Predicted effects of edits to an antibody against a DUF2188 domain

The starting design is an antibody Fv lying across the helix, strands and C-terminal tail of a DUF2188 domain-containing protein from Microbacteriaceae.

Target sequence: MSENDVTTRSNRGQWENAVEGRPELSASFSSKQEAVDQGRATADELGSEHIVEDAEPTGAVTDED

Starting design: VH: QVQLVQSGAEVKKPGSSVKVSCKASGGSYYDPTFSWVRQAPGQGLEWMGWINEFNGKANYAQKFQGRVIITADESSNTAYMELNSLKSEDTAVYYCAKRLIVVSGPTIRVLSAVFGIWGQGTMVTVSS VL: DIVLTQTPLSLPVSLGDQASISCRSSQSLVASNGNTYLHWYLQKPGQSPKLLIYKVSNRLSGVPDRFSGSGSGTDFTLKISRVEAEDLGVYFCSQGVNPSQITFGAGTKLELK

Structure prediction before any mutation:
Amino acid sequence: MSENDVTTRSNRGQWENAVEGRPELSASFSSKQEAVDQGRATADELGSEHIVEDAEPTGAVTDED
Amino acid sequence: QVQLVQSGAEVKKPGSSVKVSCKASGGSYYDPTFSWVRQAPGQGLEWMGWINEFNGKANYAQKFQGRVIITADESSNTAYMELNSLKSEDTAVYYCAKRLIVVSGPTIRVLSAVFGIWGQGTMVTVSS
Amino acid sequence: DIVLTQTPLSLPVSLGDQASISCRSSQSLVASNGNTYLHWYLQKPGQSPKLLIYKVSNRLSGVPDRFSGSGSGTDFTLKISRVEAEDLGVYFCSQGVNPSQITFGAGTKLELK
């Protein structure tokens, strides 16, 4: 259902990118910035969406659920 | 609120080049991508390409390969689009745009290839 | 490239009318993540385009509920239940299944009779 979507999240002092349906593409980083940047690049390559959990939301171009 | 402010209108001769700037008033840490879209007078919209200002990687629509150069200056939050070898059919309004970001509590979602913010547009007129 | 065909190209209305705008895609807009990447923009005279609806049916905050989007696969519709003067302008559908090959429909001009 969410196949190829990339989720960046904090996990035990590290930041991970999890790719739905593609566990071989998951990765971990010590830096939030690296994880966010790489997660976005992966989502762009896959043509999917990039989700960042525990983000600091901006007020720009925002649609709230 | 993030705003995209573009450089002013330009009048150019055929065969010359134009470079349009687009400055974001605040950055989105979660999406450093700027896209460029143009619109000839009375015509529809045409995507030209995008750049990720963080890593400098650009992607171009096939129609513009070889004529367009998209760059960015991360420190100033500014993207640039340069179009070379101008022809009269390049007369258009050139827009920069940023992708839609959807917020749900502490979670954000960056939506690919849909533009939530647009600059005011830059008219480029190519005539002799 | 994915071609988006909008009909009609011009839609004359009276205020208070219901309006319906069609967008048909040359191929499916359903991506591998199950999302359908069909979007609607409005461009009012002298203004930049503004996003109204993303992923077929999701209205942006601040877009009136008289706007609704529907459709699936290759056939999509934007409806305005009661046209107001502020709704006049050109409506574009757009697709972004492949973010390196974004395309737009030719536009539908919503105008007064």
């Amino acid at each position: 259902m969410s196949e190829n979507d990339v989720t960046t999240r904090s996990n035990r002092g590290q930041w991970e990118n999890a790719v739905e349906g593609r566990p071989e593409l998951s990765a971990s980083f010590s830096s939030k910035q690296e994880a966010v940047d790489q997660g976005r690049a992966t989502a762009d390559e896959l043509g999917s969406e990039h989700i960042v959990e525990d983000a600091e939301p901006t007020g720009a171009v925002t649609d709230e659920d | 609120q993030v705003q995209l402010v573009q450089s002013g209108a330009e009048v150019k001769k055929p065969g010359s080049s134009v470079k349009v700037s687009c400055k974001a008033s605040g950055g989105s840490y979660y999406d450093p991508t700027f896209s460029w879209v143009r619109q000839a007078p009375g015509q529809g919209l045409e995507w030209m390409g995008w750049i990720n200002e963080f890593n400098g990687k650009a992607n171009y629509a096939q129609k513009f390969q070889g004529r367009v150069i998209i760059t960015a200056d991360e420190s100033s939050n500014t993207a640039y689009m340069e179009l070379n070898s101008l022809k009269s059919e390049d007369t258009a309004v050139y827009y920069c745009a940023k992708r839609l970001i959807v917020v749900s509590g502490p979670t954000i979602r960056v939506l690919s290839a849909v533009f939530g913010i647009w600059g005011q547009g830059t008219m480029v007129t190519v005539s002799s | 490239d994915i071609v988006l065909t909008q009909t009609p190209l011009s839609l004359p209305v009276s205020l208070g009318d219901q309006a319906s705008i069609s967008c048909r895609s040359s191929q499916s807009l359903v991506a591998s993540n199950g999302n359908t990447y069909l979007h609607w923009y409005l461009q009012k005279p002298g203004q930049s385009p503004k996003l109204l609806i993303y992923k077929v049916s999701n209205r942006l905050s601040g877009v009136p509920d008289r706007f609704s989007g529907s459709g699936s696969g290759t056939d999509f519709t934007l409806k305005i239940s009661r046209v107001e003067a502020e709704d006049l302008g050109v409506y574009f559908c757009s697709q972004g299944v492949n973010p390196s090959q974004i395309t737009f429909g030719a536009g539908t001009k919503l105008e007064l009779k």

Numbering is sequential along each chain. CDR-H3 pairs backbone to backbone with target His50 and Val52 and follows the acidic tail to Asp65. CDR-H1 and CDR-H2 rest on the helix, while the light chain gathers around target Glu49 and the N-terminus. All structures and binding effects described here are computed, not measured.

Round 1. Heavy-chain L100I alters a leucine that grazes target Val61, and heavy-chain R109N replaces an arginine salt-bridged to target Asp5 and Glu49. The design ranks far worse than the start. No reliable pose emerges, so contacts cannot explain the result.

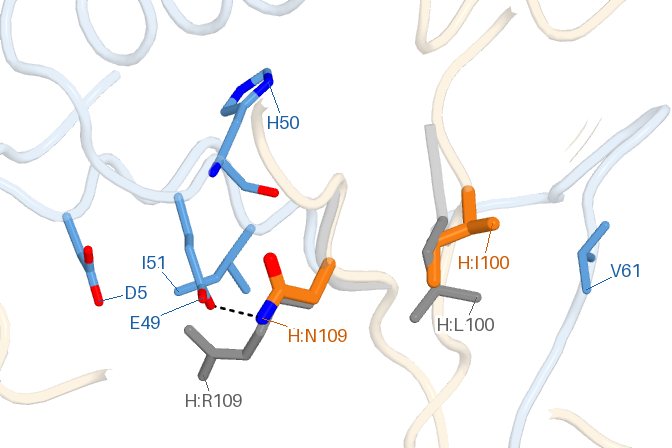
Heavy-chain R109N and L100I near target Asp5, Glu49 and Val61, with old side chains gray, new ones orange and target residues blue. Dashes in these pictures mark polar contacts in a single prediction; the text follows the consensus of the predictions, so the two can differ.

Round 2. Heavy-chain R109N is now paired with light-chain N33K, which replaces a hydrogen-bond partner of target Asp5. Predicted binding is reduced. Heavy-chain Asn109 hydrogen-bonds to target Glu49, but light-chain Asn35 and Tyr37 no longer do, and the lysine forms no salt bridge. The thinner polar network may be responsible.

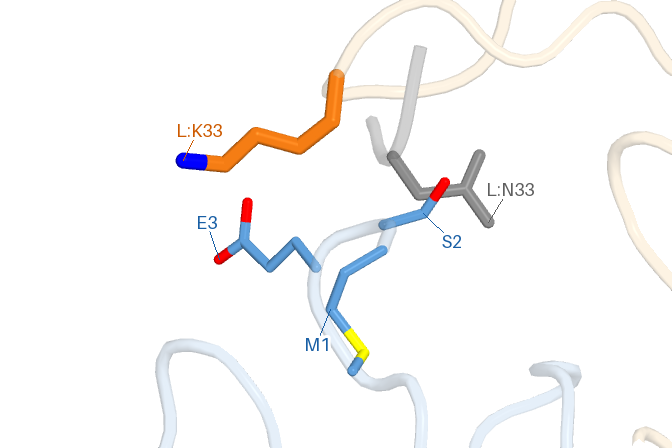
Light-chain N33K beside target Met1, Ser2 and Glu3, with the old binder laid onto the new pose.

Round 3. Light-chain N35D and K55E replace, respectively, a hydrogen-bond partner and a salt-bridge partner of target Glu49. The modelled interface deteriorates sharply. Both new carboxylates sit close to that glutamate, making repulsion the likely cause.

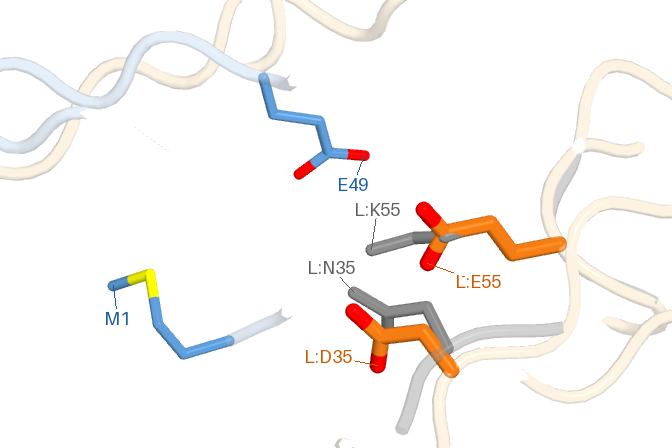
Light-chain N35D and K55E near target Met1 and Glu49, with the old binder laid onto the new pose.

Round 4. Heavy-chain R109T and light-chain Y37H alter partners of target Glu49, while heavy-chain I117F alters a residue resting on target Val61. Predicted binding is essentially unchanged. The threonine retains packing without salt bridges, the histidine makes no steady contact, and the phenylalanine meets target Thr62. New contacts elsewhere, including with target Asp44, may compensate.

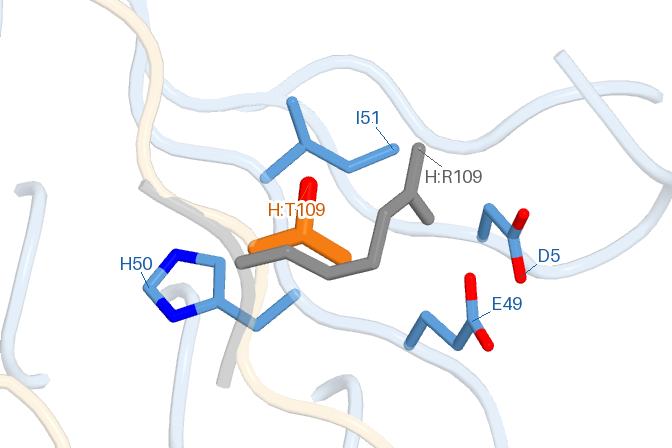
Heavy-chain R109T among target Asp5, Glu49, His50 and Ile51.

Round 5. Heavy-chain F54N, T107A and R109I replace a ring against target Asp37, a threonine brushing the target strand, and the salt-bridging arginine. The calculation disfavors the combination. Heavy-chain Asn54 hydrogen-bonds to target Asp37, but Ile109 offers only packing, and heavy-chain Val103 loses its backbone bonds to the tail. These losses plausibly outweigh the gain.

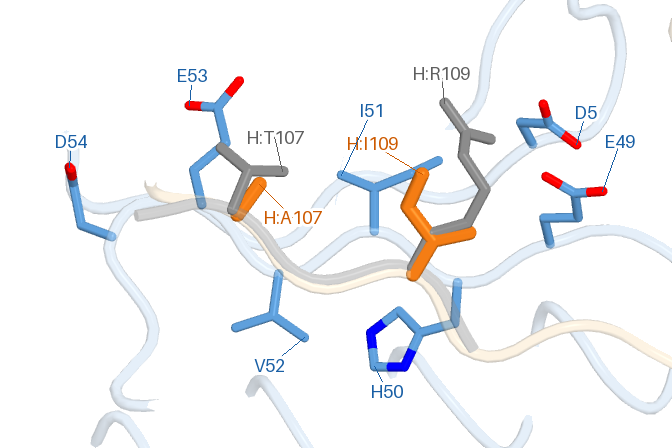
Heavy-chain R109I and T107A beside target Asp5 and Glu49 through Asp54.

Round 6. Heavy-chain F54Y, P106N and I108V alter the ring on target Asp37, a proline backbone-bonded to target Asp54 and Ala55, and an isoleucine against target Val52, Ala55 and Pro57. The design ranks better and becomes the running best, with all three edits carried forward. Backbone pairing persists, and heavy-chain Asn106 adds packing on target Asp54. Heavy-chain Lys57 gains a salt bridge to target Glu45, while Arg109 loses its bridge to target Asp5. The gains may explain the result, though no edit is isolated.

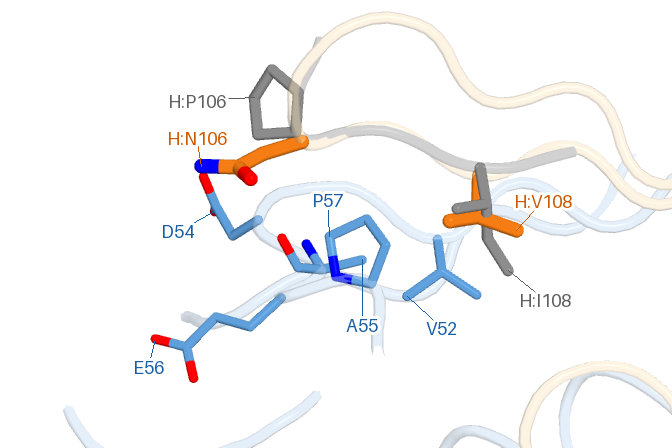
Heavy-chain P106N and I108V beside target Val52, Asp54, Ala55 and Pro57.

Round 7. Heavy-chain V103K changes a valine that lies on target Pro57 and Val61 and pairs with the tail backbone; heavy-chain N106G removes the side chain against target Asp54. The edits are expected to reduce affinity. The lysine finds no steady partner, and the glycine loses the bond to target Ala55, suggesting a looser hold on the tail.

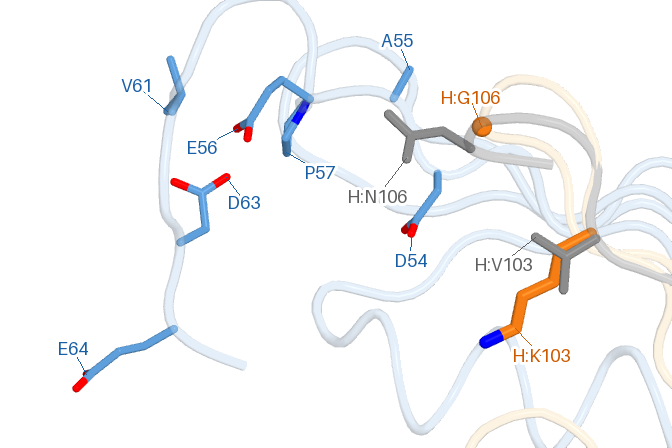
Heavy-chain N106G and V103K near target Asp54, Ala55, Pro57 and Val61.

Round 8. Heavy-chain V103N alters the same valine, and light-chain N33D replaces the asparagine bonded to target Asp5. Predicted binding is greatly reduced. The aspartate probably repels target Asp5, while heavy-chain Asn103 pairs with target Thr62 instead of Asp63 and Asp65. Either disturbance could contribute.

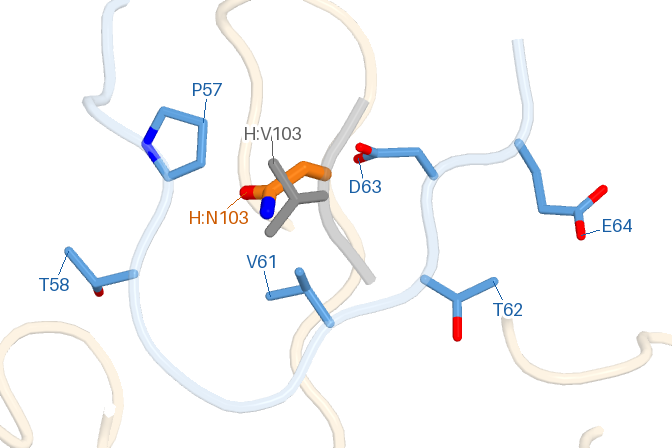
Heavy-chain V103N beside target Pro57, Val61, Thr62 and Asp63.

Round 9. Heavy-chain G105Q and light-chain L60I alter residues that skim target Pro57 and Asp63, respectively, and heavy-chain R109T replaces the arginine bridging to target Glu49. This design ranks below the running best. The glutamine and isoleucine make no steady contact, and the threonine only packs on target Ile51. Losing the salt bridge together with hydrogen bonds to target Asp63 is a plausible cause.

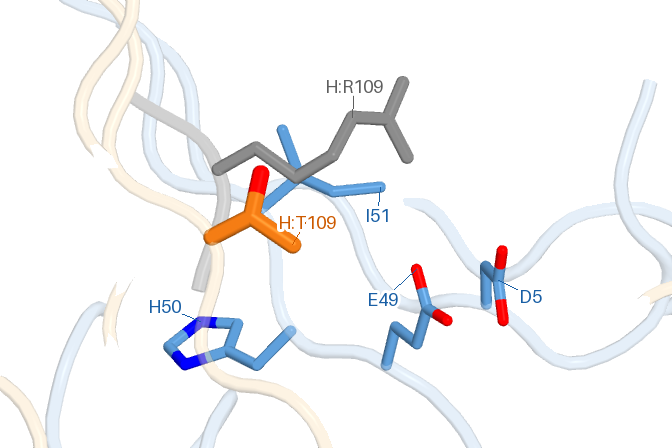
Heavy-chain R109T near target Asp5, Glu49, His50 and Ile51.

Round 10. Heavy-chain N106E alters the asparagine on target Asp54, and heavy-chain L111F enlarges a leucine at the edge of target Glu49. The modelled interface holds about level, and neither edit is kept. The glutamate preserves the backbone bonds despite the like charge nearby, and the phenylalanine packs on target Glu49, perhaps offsetting some repulsion.

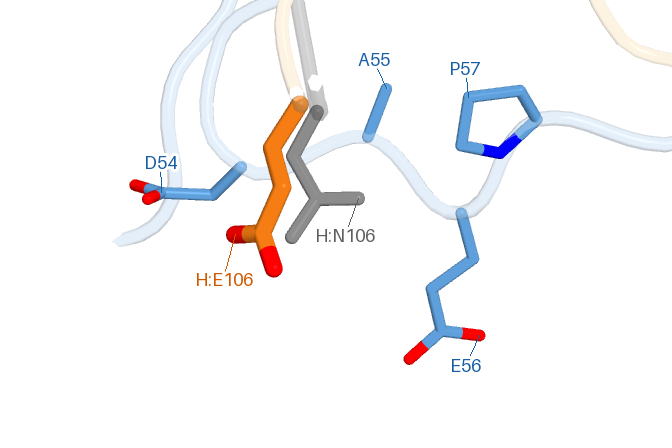
Heavy-chain N106E beside target Asp54, Ala55, Glu56 and Pro57.

Round 11. Heavy-chain V103A shortens the valine on target Pro57 and Val61, and light-chain S61T alters a serine hydrogen-bonded to target Asp63 and Glu64. The design ranks about the same, so the running best stands. Both new residues reproduce the old contacts, suggesting that a smaller nonpolar side chain suffices at heavy-chain position 103.

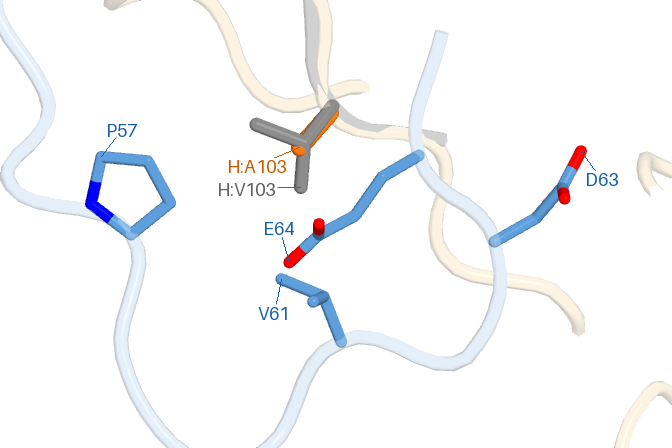
Heavy-chain V103A near target Pro57, Val61, Asp63 and Glu64.

Round 12. Heavy-chain N55Y, R109N and V110W replace an asparagine grazing target Ala41, the arginine at target Glu49, and a valine that touches target Arg40 and pairs with His50. The calculation strongly disfavors them. The tyrosine hydrogen-bonds to target Gln38 and the tryptophan packs on target His50 and Val52, but the pose shifts and CDR-H1 loses packing. The added bulk may be hard to accommodate.

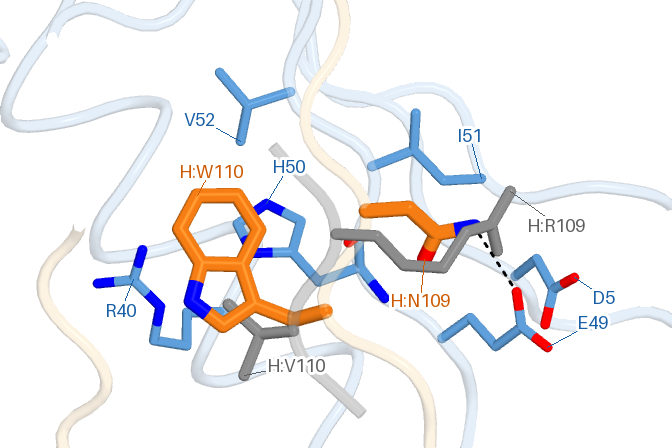
Heavy-chain V110W and R109N near target Arg40, Glu49, His50 and Val52.

Round 13. Heavy-chain R99E reverses a charge that bridges to target Asp44 but lies against target Arg40; light-chain P99R replaces a proline on target Gly47. Predicted binding is improved, and both edits enter the running best. The glutamate now bridges to target Arg40, and the new arginine takes over Asp44. Each still has a like-charged neighbor, but giving both target charges a partner probably helps.

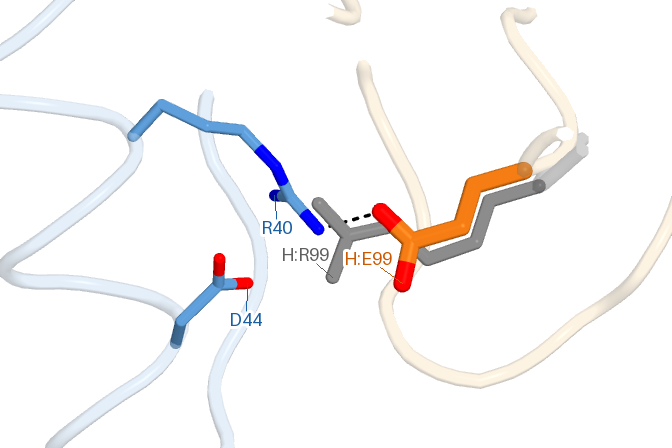
Heavy-chain R99E beside target Arg40 and Asp44.

Round 14. Heavy-chain S104N, V108H and I117L alter residues that respectively graze target Asp65, rest on Ala55 and Pro57, and touch Thr62. The modelled interface deteriorates. Although the asparagine hydrogen-bonds to target Asp65 and the leucine meets Val61, heavy-chain positions 103 and 108 both lose target Pro57. Histidine may suit this nonpolar patch poorly.

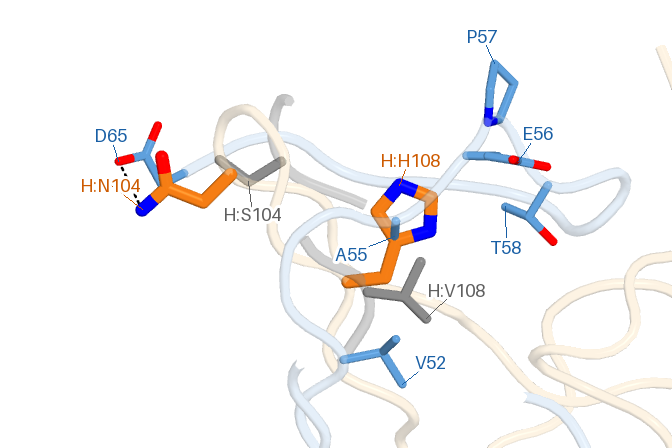
Heavy-chain V108H and S104N near target Ala55, Pro57, Thr58 and Asp65.

Round 15. Heavy-chain G26K replaces a glycine backbone-bonded to target Ala60, heavy-chain Y29I a ring on target Gln33 and Val36, and light-chain R99I the arginine bridging to target Asp44. The design ranks worse. The lysine has no steady contact and both isoleucines merely pack, so the missing backbone bond and salt bridge are likely costs.

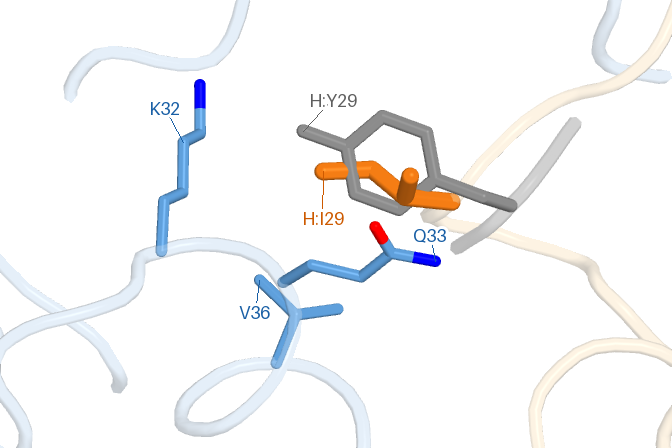
Heavy-chain Y29I beside target Lys32, Gln33 and Val36.

Round 16. Heavy-chain Y29G removes the ring on target Gln33 and Val36, and heavy-chain V108I restores the original residue over target Ala55 and Pro57. Predicted binding is reduced. The glycine backbone bonds to target Gln33 and the isoleucine regains packing on Val52, while heavy-chain Val103 leaves target Pro57. These contacts give no clear explanation.

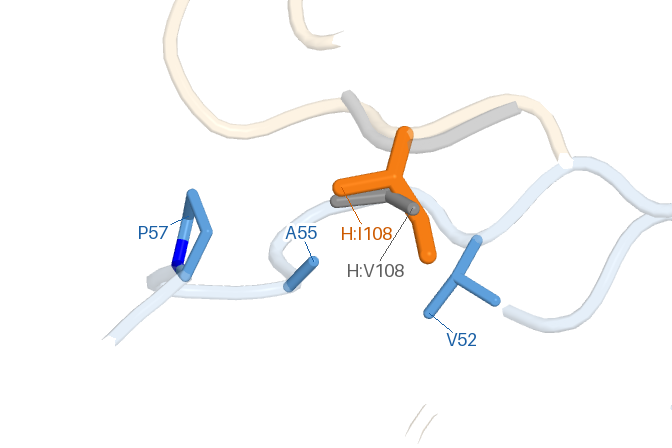
Heavy-chain V108I beside target Val52, Ala55 and Pro57.

Round 17. Heavy-chain Y29G is now combined with heavy-chain P32S, which replaces a proline against target Arg40. The pair is expected to enhance affinity and is carried forward. The glycine again bonds to target Gln33, the serine scarcely reaches Arg40, and heavy-chain Ser112 gains contacts with target Gly47 and Ser48. A more flexible CDR-H1 may let the binder settle differently. Since round 16 shares Y29G, the contrast points to adding P32S, keeping heavy-chain Val108, or both.

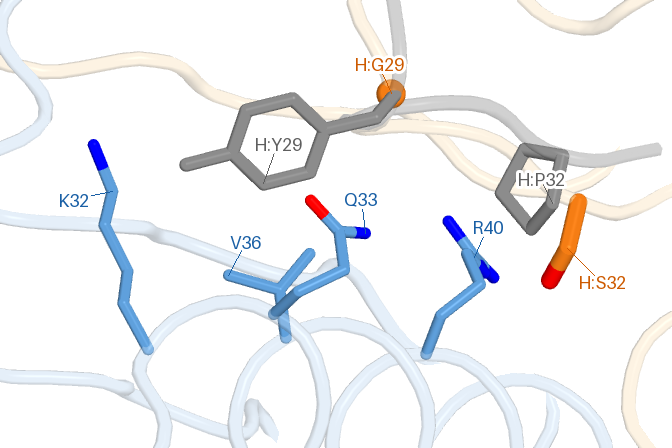
Heavy-chain Y29G and P32S along target Lys32, Gln33, Val36 and Arg40.

Round 18. Heavy-chain N52L and light-chain R99N replace, respectively, a hydrogen-bond partner and a salt-bridge partner of target Asp44. The calculation disfavors the pair. The leucine packs on target Arg40 and Ala41, the asparagine bonds only to the backbone of Asp44, and heavy-chain Thr33 and Trp50 lose that residue too. Depriving its carboxylate of partners is the probable cost.

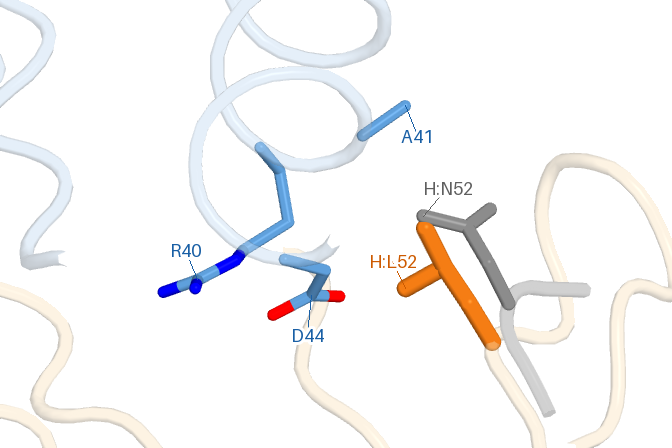
Heavy-chain N52L near target Arg40, Ala41 and Asp44.

The best design overall comes from round 17 and ranks far better than the start, with a confidently predicted interface. It carries heavy-chain Y29G, P32S, F54Y, R99E, P106N and I108V, together with light-chain P99R.

Final design: VH: QVQLVQSGAEVKKPGSSVKVSCKASGGSGYDSTFSWVRQAPGQGLEWMGWINEYNGKANYAQKFQGRVIITADESSNTAYMELNSLKSEDTAVYYCAKELIVVSGNTVRVLSAVFGIWGQGTMVTVSS VL: DIVLTQTPLSLPVSLGDQASISCRSSQSLVASNGNTYLHWYLQKPGQSPKLLIYKVSNRLSGVPDRFSGSGSGTDFTLKISRVEAEDLGVYFCSQGVNRSQITFGAGTKLELK

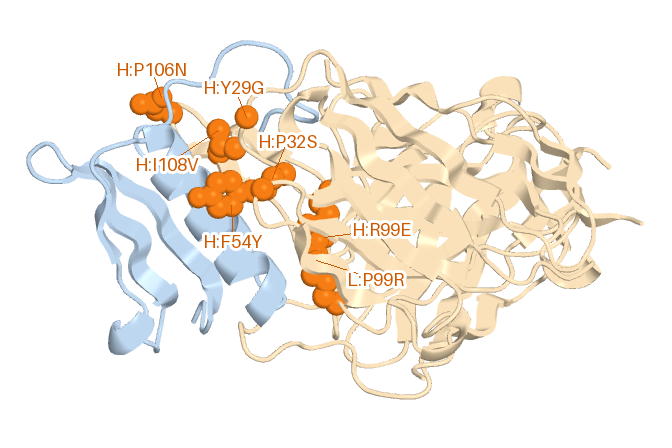
The final complex, with the target pale blue, the binder pale orange and side chains that differ from the start as orange spheres.

Although no edit was tested alone, the predictions favor a CDR-H3 that maintains backbone pairing from target His50 through the tail, with compact nonpolar side chains at heavy-chain positions 103, 108 and 110. On the helix, they favor heavy-chain Glu99 facing target Arg40, and light-chain Arg99 with heavy-chain Thr33 and Asn52 around target Asp44. Heavy-chain Tyr30 and Tyr54 supply aromatic packing, while glycine at position 29 is favored in combination with serine at 32. Target Glu49 is best served by hydrogen-bond donors and positive charges: light-chain Asn35, Tyr37 and Lys55, and heavy-chain Arg109, whose replacement never accompanies an improvement. The calculations argue against acidic side chains beside target Glu49 or Asp5, added bulk at heavy-chain positions 108 and 110, and edits that detach the tail or strip target Asp44 of its partners.